Nanobody swaps against a Eubacteriales HPt domain-containing protein

The starting design is a 112-residue nanobody (VHH) that sits against a mostly helical surface of an HPt domain-containing protein from Eubacteriales, touching it with all three CDR loops and part of its framework. Every structure and binding effect described here comes from computation, not from measurement.

Target sequence: MITMEALNTFGAKTEEGLARCLGEESFYLTLVDSAITDEQIKVLIGQIKEGNLEAAFETSHALKGIYANLSLTPLYDTVYKLTEHLRAKEQMDYTPLTDTLLSNMQELMKLAGK

Starting design: EVQLVESGGGLVQAGGSLRLSCVASGITISNNIMAWYRQPPGNERDWVATILRGDPFYADSVKGRFTVSRDNAKNTLYLQMNSLEPEDTATYYCWDLDNQIWGQGTLVTVSS

Predicted starting complex, target first:
Amino acid sequence: MITMEALNTFGAKTEEGLARCLGEESFYLTLVDSAITDEQIKVLIGQIKEGNLEAAFETSHALKGIYANLSLTPLYDTVYKLTEHLRAKEQMDYTPLTDTLLSNMQELMKLAGK
Amino acid sequence: EVQLVESGGGLVQAGGSLRLSCVASGITISNNIMAWYRQPPGNERDWVATILRGDPFYADSVKGRFTVSRDNAKNTLYLQMNSLEPEDTATYYCWDLDNQIWGQGTLVTVSS
């Protein structure tokens, strides 16, 4: 189970995320722990590689919502940019953004002992 | 207009089952963190269940008896309540964490 200390080290705005979870720390940490996975990030990367920007938008938009609500700021900042580019269906090199997103999540996975 | 509307409450005997529905309008809930809360008569509102990306989470008091689920095509959140006990008597509320919106509630009364 991820800790508040590890989240703060990662750069999450835990006070904000806790407030969204009605101040209940164990509830907040349970939701955050379930969100610490690179599975959907890898799906997103695959969708972009296939050129399926419609599906990639839907995947990135869903991730953005989760990261925003849990105040996982480093992930949110990156996926926000991805989502806006994908909303516009831009033909560009997404690799700098997807590498950053995946790397940040893998850092968080290490902090969570995953 | 954004709304969550619960239904499916009623009077049921102990040991019985009910399924609650929460229909959303004006928003799409398919990617939202959604929860059920309940307020027993004269008491504070208590957490019951939450769903995140299809992963359910339950309060200890309802684990194994209640199931939260979502039908994205109908924009509806469900709470299947089995093995109901008099202590489950409460007004049940649907809550959308993303939008910070509560429904109006549906009353469940479990008679002994």

Residues are numbered sequentially along each chain, without an antibody numbering scheme. The binder's Ile33 in CDR1 and Leu52 in CDR2 rest on target Leu31, while its Phe57 covers target Thr30, Leu31 and Ser34. Binder Trp47 and Thr50 meet target Phe27, and binder Arg53 lies against target Ile66. The target's loop residue Leu22 is held by framework Tyr37 and by Trp95 of CDR3. Further along CDR3, Leu97 leans on target Asn69 and Asp98 hydrogen bonds to it.

Each step makes one or more swaps in the parent, meaning the best design so far, and is judged against it.

If we introduce Ile33Val+Leu97Val+Asp98Thr, the prediction is looser binding. In the parent, these binder positions touch target Leu31 and Asn69. The variant cannot be placed on the target with confidence, so there are no new contacts to compare. Both valines are shorter than the residues they replace and may fall short of their partners, but the three swaps arrive together and none can be singled out. The starting design remains the parent.

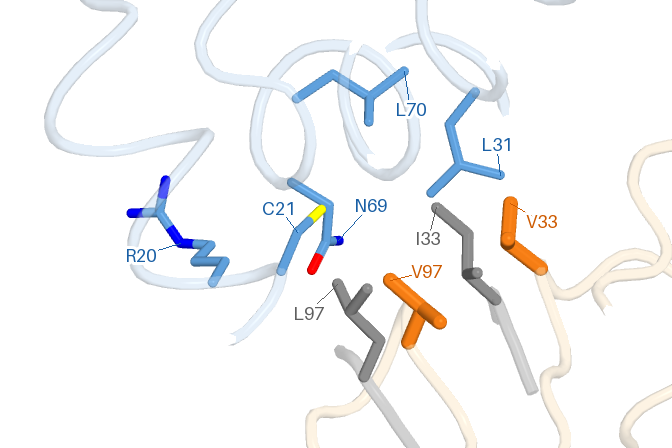
Leu97Val and Ile33Val near target Arg20, Cys21, Leu31, Asn69 and Leu70, with old side chains in gray, new ones in orange and target residues in blue. Only one of the repeated predictions is pictured each time, with dashes for its possible hydrogen bonds; the text goes by what most predictions agree on, which may be fewer bonds.

When Trp95Tyr is introduced into the parent, predicted binding holds steady. The tryptophan packs against target Leu22, whereas the tyrosine hydrogen bonds to the backbone of target Arg20. Binder Leu97 also slips off target Asn69. A smaller aromatic ring with a hydroxyl seems to trade packing for a polar contact at roughly even value. The swap is not carried forward.

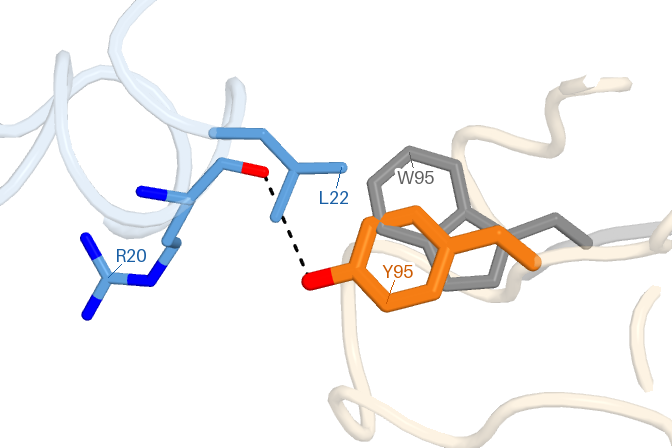
Trp95Tyr beside target Arg20 and Leu22.

By the model's reckoning, the Trp95Val variant is a weaker binder than the parent. No reliable bound arrangement emerges for it. Valine has neither tryptophan's broad face for covering target Leu22 nor tyrosine's reach and hydroxyl. Together, the two swaps suggest that this CDR3 position needs a large side chain, and Trp95 stays.

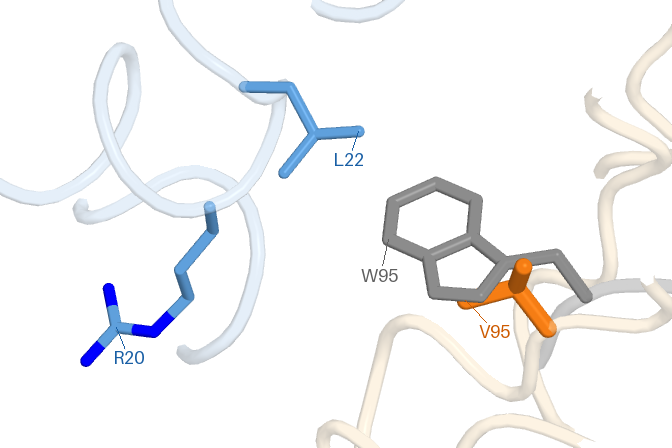
Trp95Val with target Arg20 and Leu22.

Carrying Asp98Thr, the binder is expected to bind like the parent. Threonine preserves the aspartate's hydrogen bond to target Asn69 and also packs against that residue. A short polar side chain appears sufficient here, with no need for a negative charge. Since this swap is harmless alone, suspicion for the first step shifts toward the two valines, or toward the combination. The parent keeps Asp98.

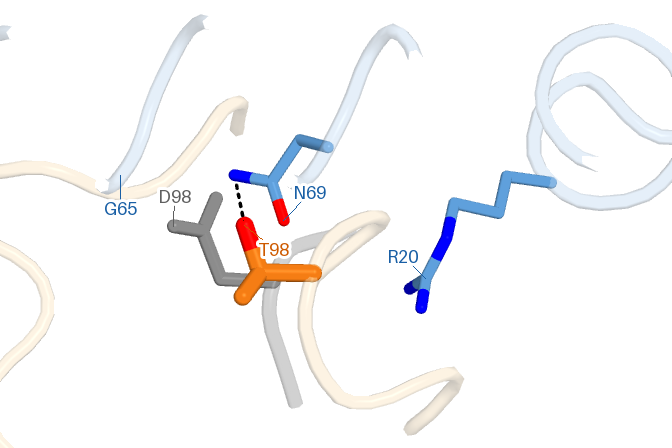
Asp98Thr near target Arg20, Gly65 and Asn69.

If we introduce Leu97Ser, the model gives looser binding. Leucine lies against target Asn69 in the parent, but with serine the position of the whole binder becomes uncertain. A small polar group probably cannot replace the surface that leucine buries at this part of CDR3. Leu97 is retained.

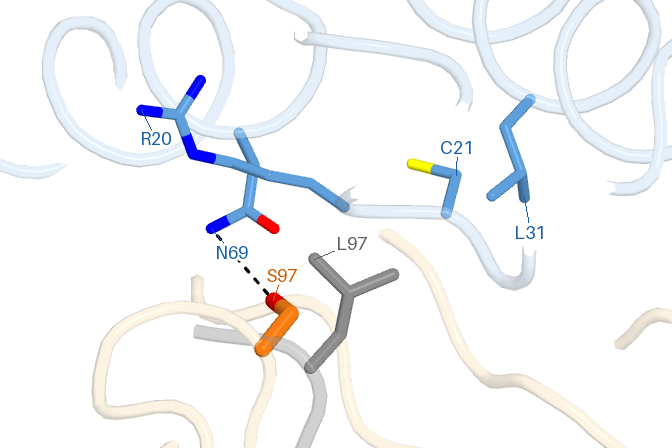
Leu97Ser among target Arg20, Cys21, Leu31 and Asn69.

When Asn31Ser is introduced, computed binding is about unchanged. Neither residue at this CDR1 position makes lasting contact with the target, which fits an indifference to the exchange of one small polar side chain for another. Elsewhere, binder Tyr37 gains a hydrogen bond to the backbone of target Cys21 and packs against target Phe27, without a net benefit. The swap is left behind.

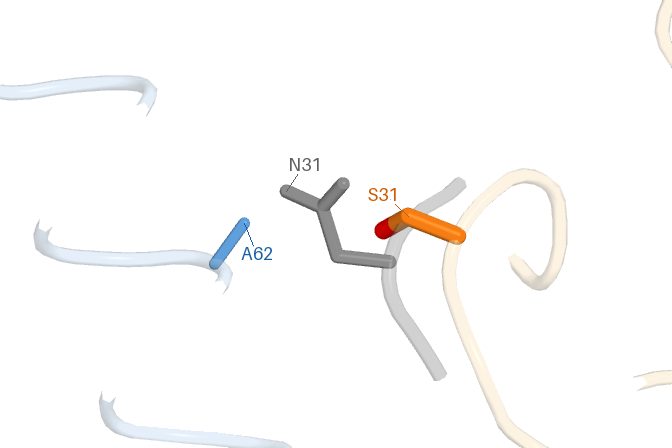
Asn31Ser with target Ala62.

By the model's reckoning, the Asp98Glu variant binds more weakly than the parent. Aspartate hydrogen bonds to target Asn69, while the glutamate variant finds no dependable seat on the target. The charge is the same and the side chain is just one carbon longer. With threonine tolerated here, length looks more important than charge, perhaps because a longer arm overshoots Asn69. Asp98 stays.

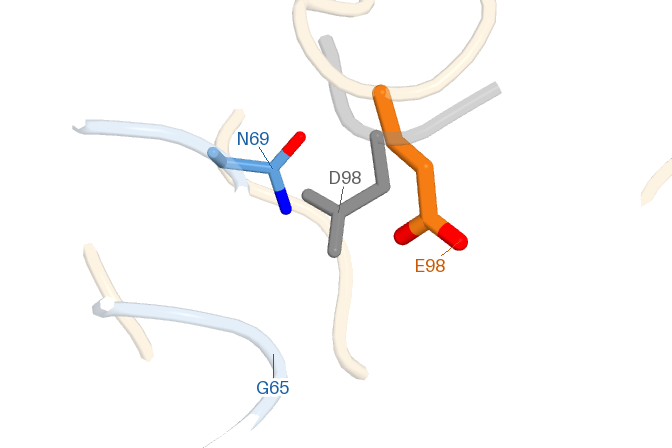
Asp98Glu near target Gly65 and Asn69.

Carrying Leu52Ile, the binder is predicted to bind worse than the parent. Leucine in CDR2 rests on target Leu31, and the isoleucine variant yields no trustworthy complex. The two side chains are equal in size and similarly nonpolar, but isoleucine branches closer to the backbone. That shape may fit poorly against the target helix or disturb the binder's loop. The starting design is still the parent.

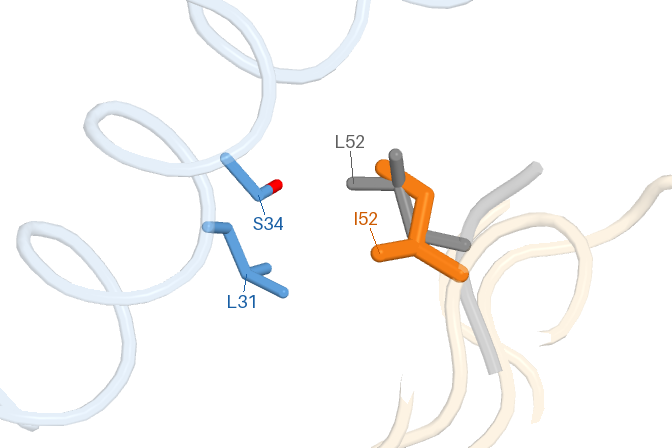
Leu52Ile facing target Leu31 and Ser34.

If we introduce Phe57Leu, we see much tighter predicted binding. Phenylalanine spreads over target Thr30, Leu31 and Ser34, while leucine at this stage touches only Ser34. Binder Trp95 gains contact with target Phe27, as binder Thr50 leaves Phe27 and binder Leu52 leaves target Leu31. These contacts alone do not explain so large a gain. One possibility is that the rigid ring crowds the helix and a smaller nonpolar side chain lets the binder settle. This variant becomes the parent.

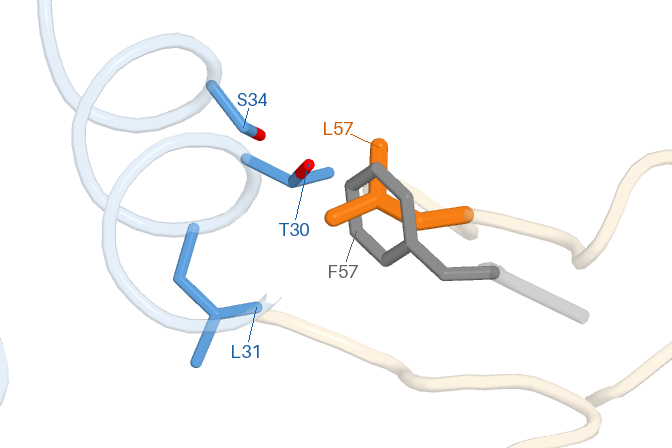
Phe57Leu against target Thr30, Leu31 and Ser34.

When Arg53Lys is introduced into the new parent, predicted binding declines sharply. Here the CDR2 arginine hydrogen bonds to target Gln40 and packs against target Ala62 and Ile66. Lysine keeps only the Ala62 contact, and binder Leu57 picking up target Thr30 does not compensate. Both residues are positive, so the site likely depends on arginine's reach and its flat guanidinium group, which can donate hydrogen bonds while lying against a surface. Arg53 is kept.

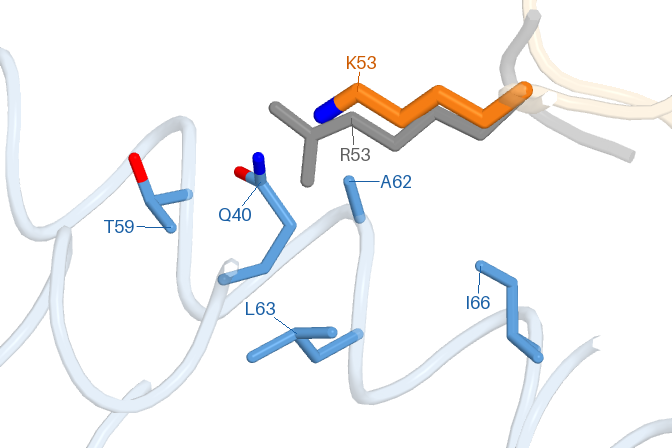
Arg53Lys with target Gln40, Thr59, Ala62, Leu63 and Ile66.

By the model's reckoning, the Leu57Gln variant is a weaker binder than the parent. Where leucine packs on target Ser34, glutamine hydrogen bonds to it and touches target Thr30. Binder Ile33 also meets target Leu31. The added contacts look attractive, but an amide must shed water to enter an interface, and its hydrogen bond may not repay that cost. Leu57 stays.

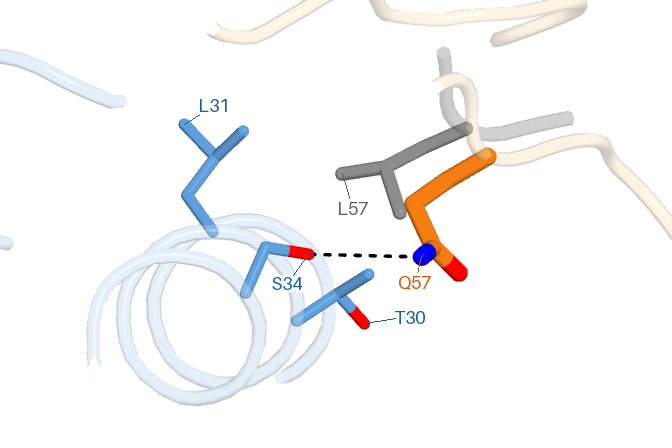
Leu57Gln beside target Thr30, Leu31 and Ser34.

Carrying Met34Ile, the binder is expected to bind better than the parent. Neither side chain holds a contact with the target, and this CDR1 position usually points into a nanobody's core. Around it, binder Ile33 reaches target Asn69, binder Ala35 meets target Phe27, and binder Tyr37 hydrogen bonds to the backbone of target Cys21. Binder Thr50, Trp95 and Leu97 let go of target Leu31, Phe27 and Asn69, respectively. The benefit is presumably indirect, with the stiffer isoleucine adjusting how its neighbors are presented. Ile34 joins Leu57 in the parent.

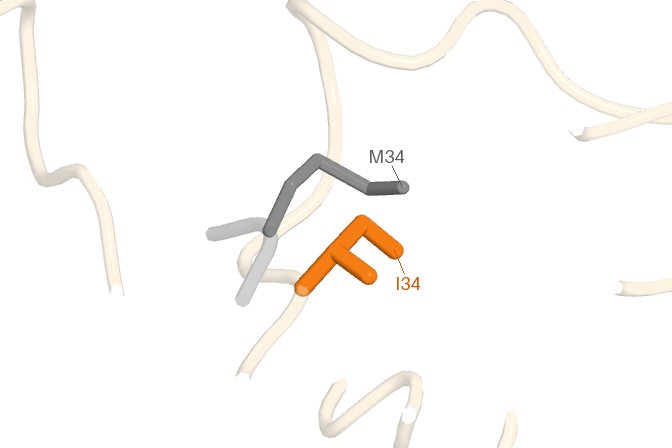
Met34Ile, with no target residue close enough to be drawn.

If we introduce Leu57Phe+Asp98Asn+Gln100Arg, the computed result is far looser binding. Leucine in the current parent spans target Thr30, Leu31 and Ser34, and phenylalanine misses Leu31. Asn98 packs on target Asn69 and hydrogen bonds to it through the binder's backbone. Arg100 presses against target Arg20, which glutamine only grazes, bringing two positive charges together.

Elsewhere in this variant, binder Leu52 loses target Ser34 and Ala35, binder Leu97 exchanges target Phe27 for Arg20, and binder Ile33 gains target Leu70. Restoring phenylalanine undoes an earlier gain and is a plausible culprit, as is charge repulsion, but their shares cannot be separated. None of these swaps is kept.

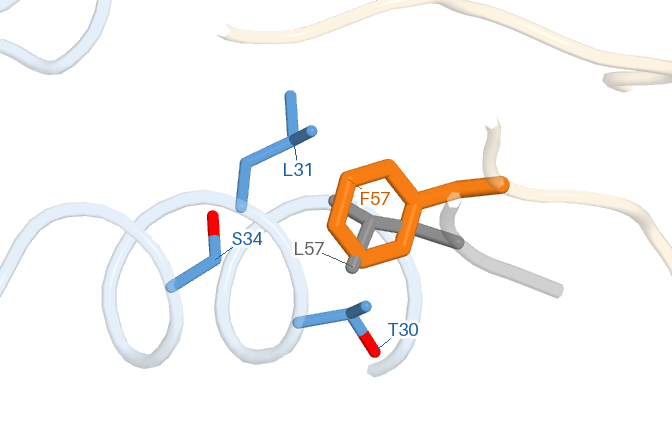
Leu57Phe with target Thr30, Leu31 and Ser34.

When Ser30Ala+Gly54Asn+Asn99Asp is introduced, predicted binding improves. These swaps fall in CDR1, CDR2 and CDR3, and none of the positions has a steady target contact before or after. Nearby, binder Asp55 gains a hydrogen bond to target Ser34, and binder Leu97 packs on target Arg20 and Asn69. Binder Ile33 leaves Asn69, and binder Trp95 loses a hydrogen bond to the Arg20 backbone. Small changes in loop shape may be responsible, although no single swap can take the credit. All three pass into the parent.

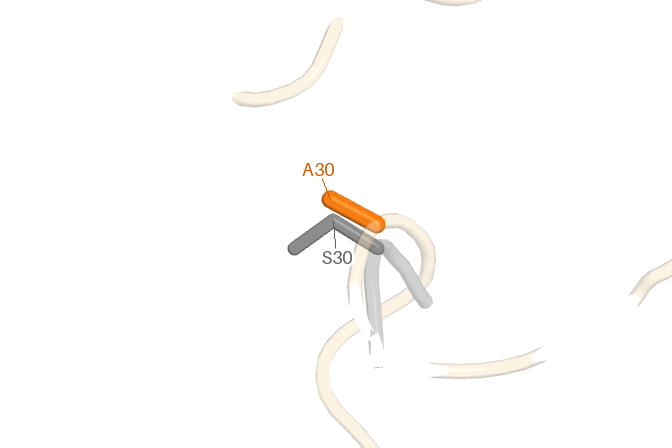
Ser30Ala, with no target residue near enough to show.

By the model's reckoning, the Leu52Gln variant binds less well than the parent. Leucine now nestles among target Leu31, Ser34, Ala35 and Ile66, a largely nonpolar patch. Glutamine still touches Leu31 and hydrogen bonds to its backbone and to Ser34, but gives up Ala35 and Ile66. Taken with the isoleucine result, this suggests that the site rewards both leucine's shape and its nonpolar character. Leu52 remains.

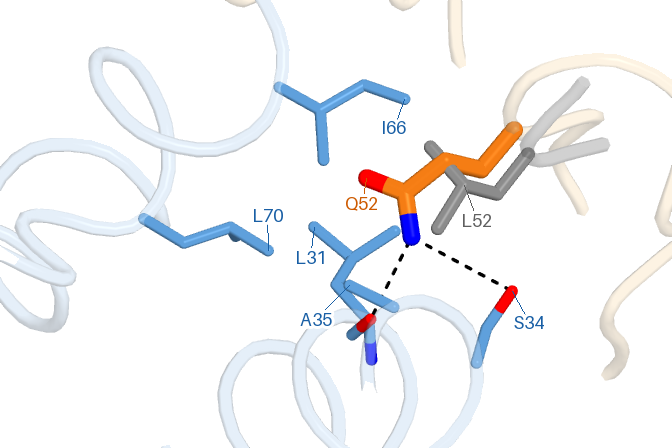
Leu52Gln among target Leu31, Ser34, Ala35, Ile66 and Leu70.

Carrying Asp55Gly+Leu57Tyr+Leu97Ile, the binder is predicted to bind much worse than the parent. Glycine drops the aspartate's hydrogen bond to target Ser34, though binder Asn54 forms one instead. Tyrosine keeps target Thr30 and Ser34 but misses Leu31. Isoleucine retains the packing and backbone hydrogen bond with target Arg20, yet loses target Phe27 and Asn69.

Binder Leu52 also comes away from target Ser34, Ala35 and Ile66, while binder Tyr37 and Trp47 move against target Glu24. Leu52 lost ground in the Leu57Phe combination too, which hints that a ring at binder position 57 pushes CDR2 off the helix, but neither step isolates that effect. The parent is unchanged.

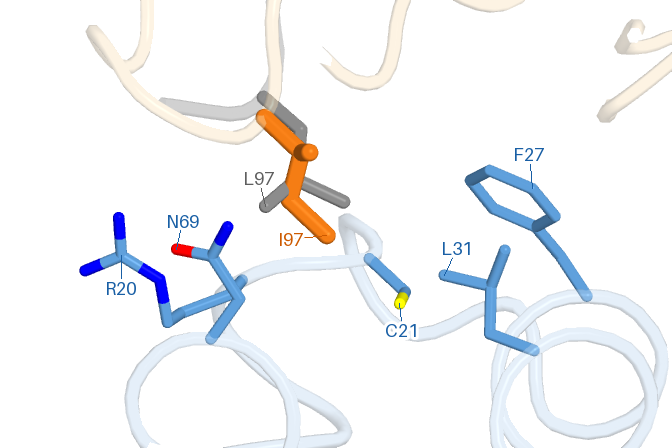
Leu97Ile near target Arg20, Cys21, Phe27, Leu31 and Asn69.

The best design overall is the starting nanobody with Ser30Ala+Met34Ile+Gly54Asn+Phe57Leu+Asn99Asp. It is predicted to bind far better than the start, and its interface is modelled with confidence.

Final design: EVQLVESGGGLVQAGGSLRLSCVASGITIANNIIAWYRQPPGNERDWVATILRNDPLYADSVKGRFTVSRDNAKNTLYLQMNSLEPEDTATYYCWDLDDQIWGQGTLVTVSS

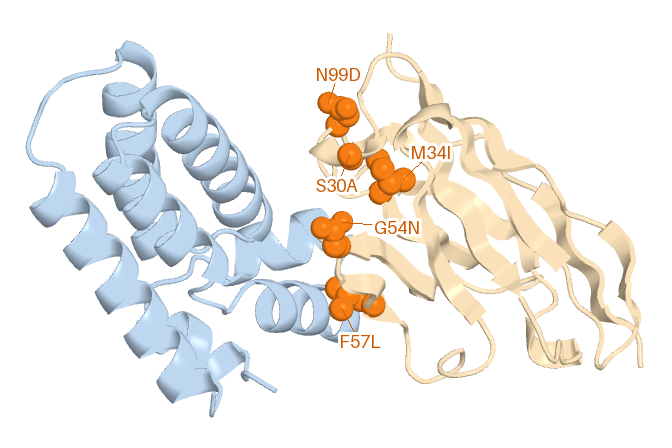
The whole final complex, with the target in pale blue, the binder in pale orange and side chains that differ from the start as orange spheres.

For this target, the predictions favor a close nonpolar fit along the helix bearing Thr30, Leu31 and Ser34, supplied by leucines at binder positions 52 and 57. Beside them, binder Asp55 hydrogen bonds to target Ser34, and binder position 53 needs arginine to reach target Gln40 and Ile66. Binder Ala35, Tyr37, Trp47 and Thr50 surround target Phe27, while binder Tyr37, Trp95 and Trp102 cover target Leu22. In CDR3, the predictions favor a large aromatic at 95, leucine at 97 against target Arg20, Phe27 and Asn69, and a short polar residue at 98 to bond with Asn69. Isoleucine at binder position 34 appears to help from behind the interface.

The modelled results argue against glutamine at binder position 52 or 57, even where it adds hydrogen bonds, and against phenylalanine at 57. They also discourage valine at 95 and serine at 97. Seemingly conservative swaps deserve equal caution, since Leu52Ile, Arg53Lys and Asp98Glu each weaken predicted binding.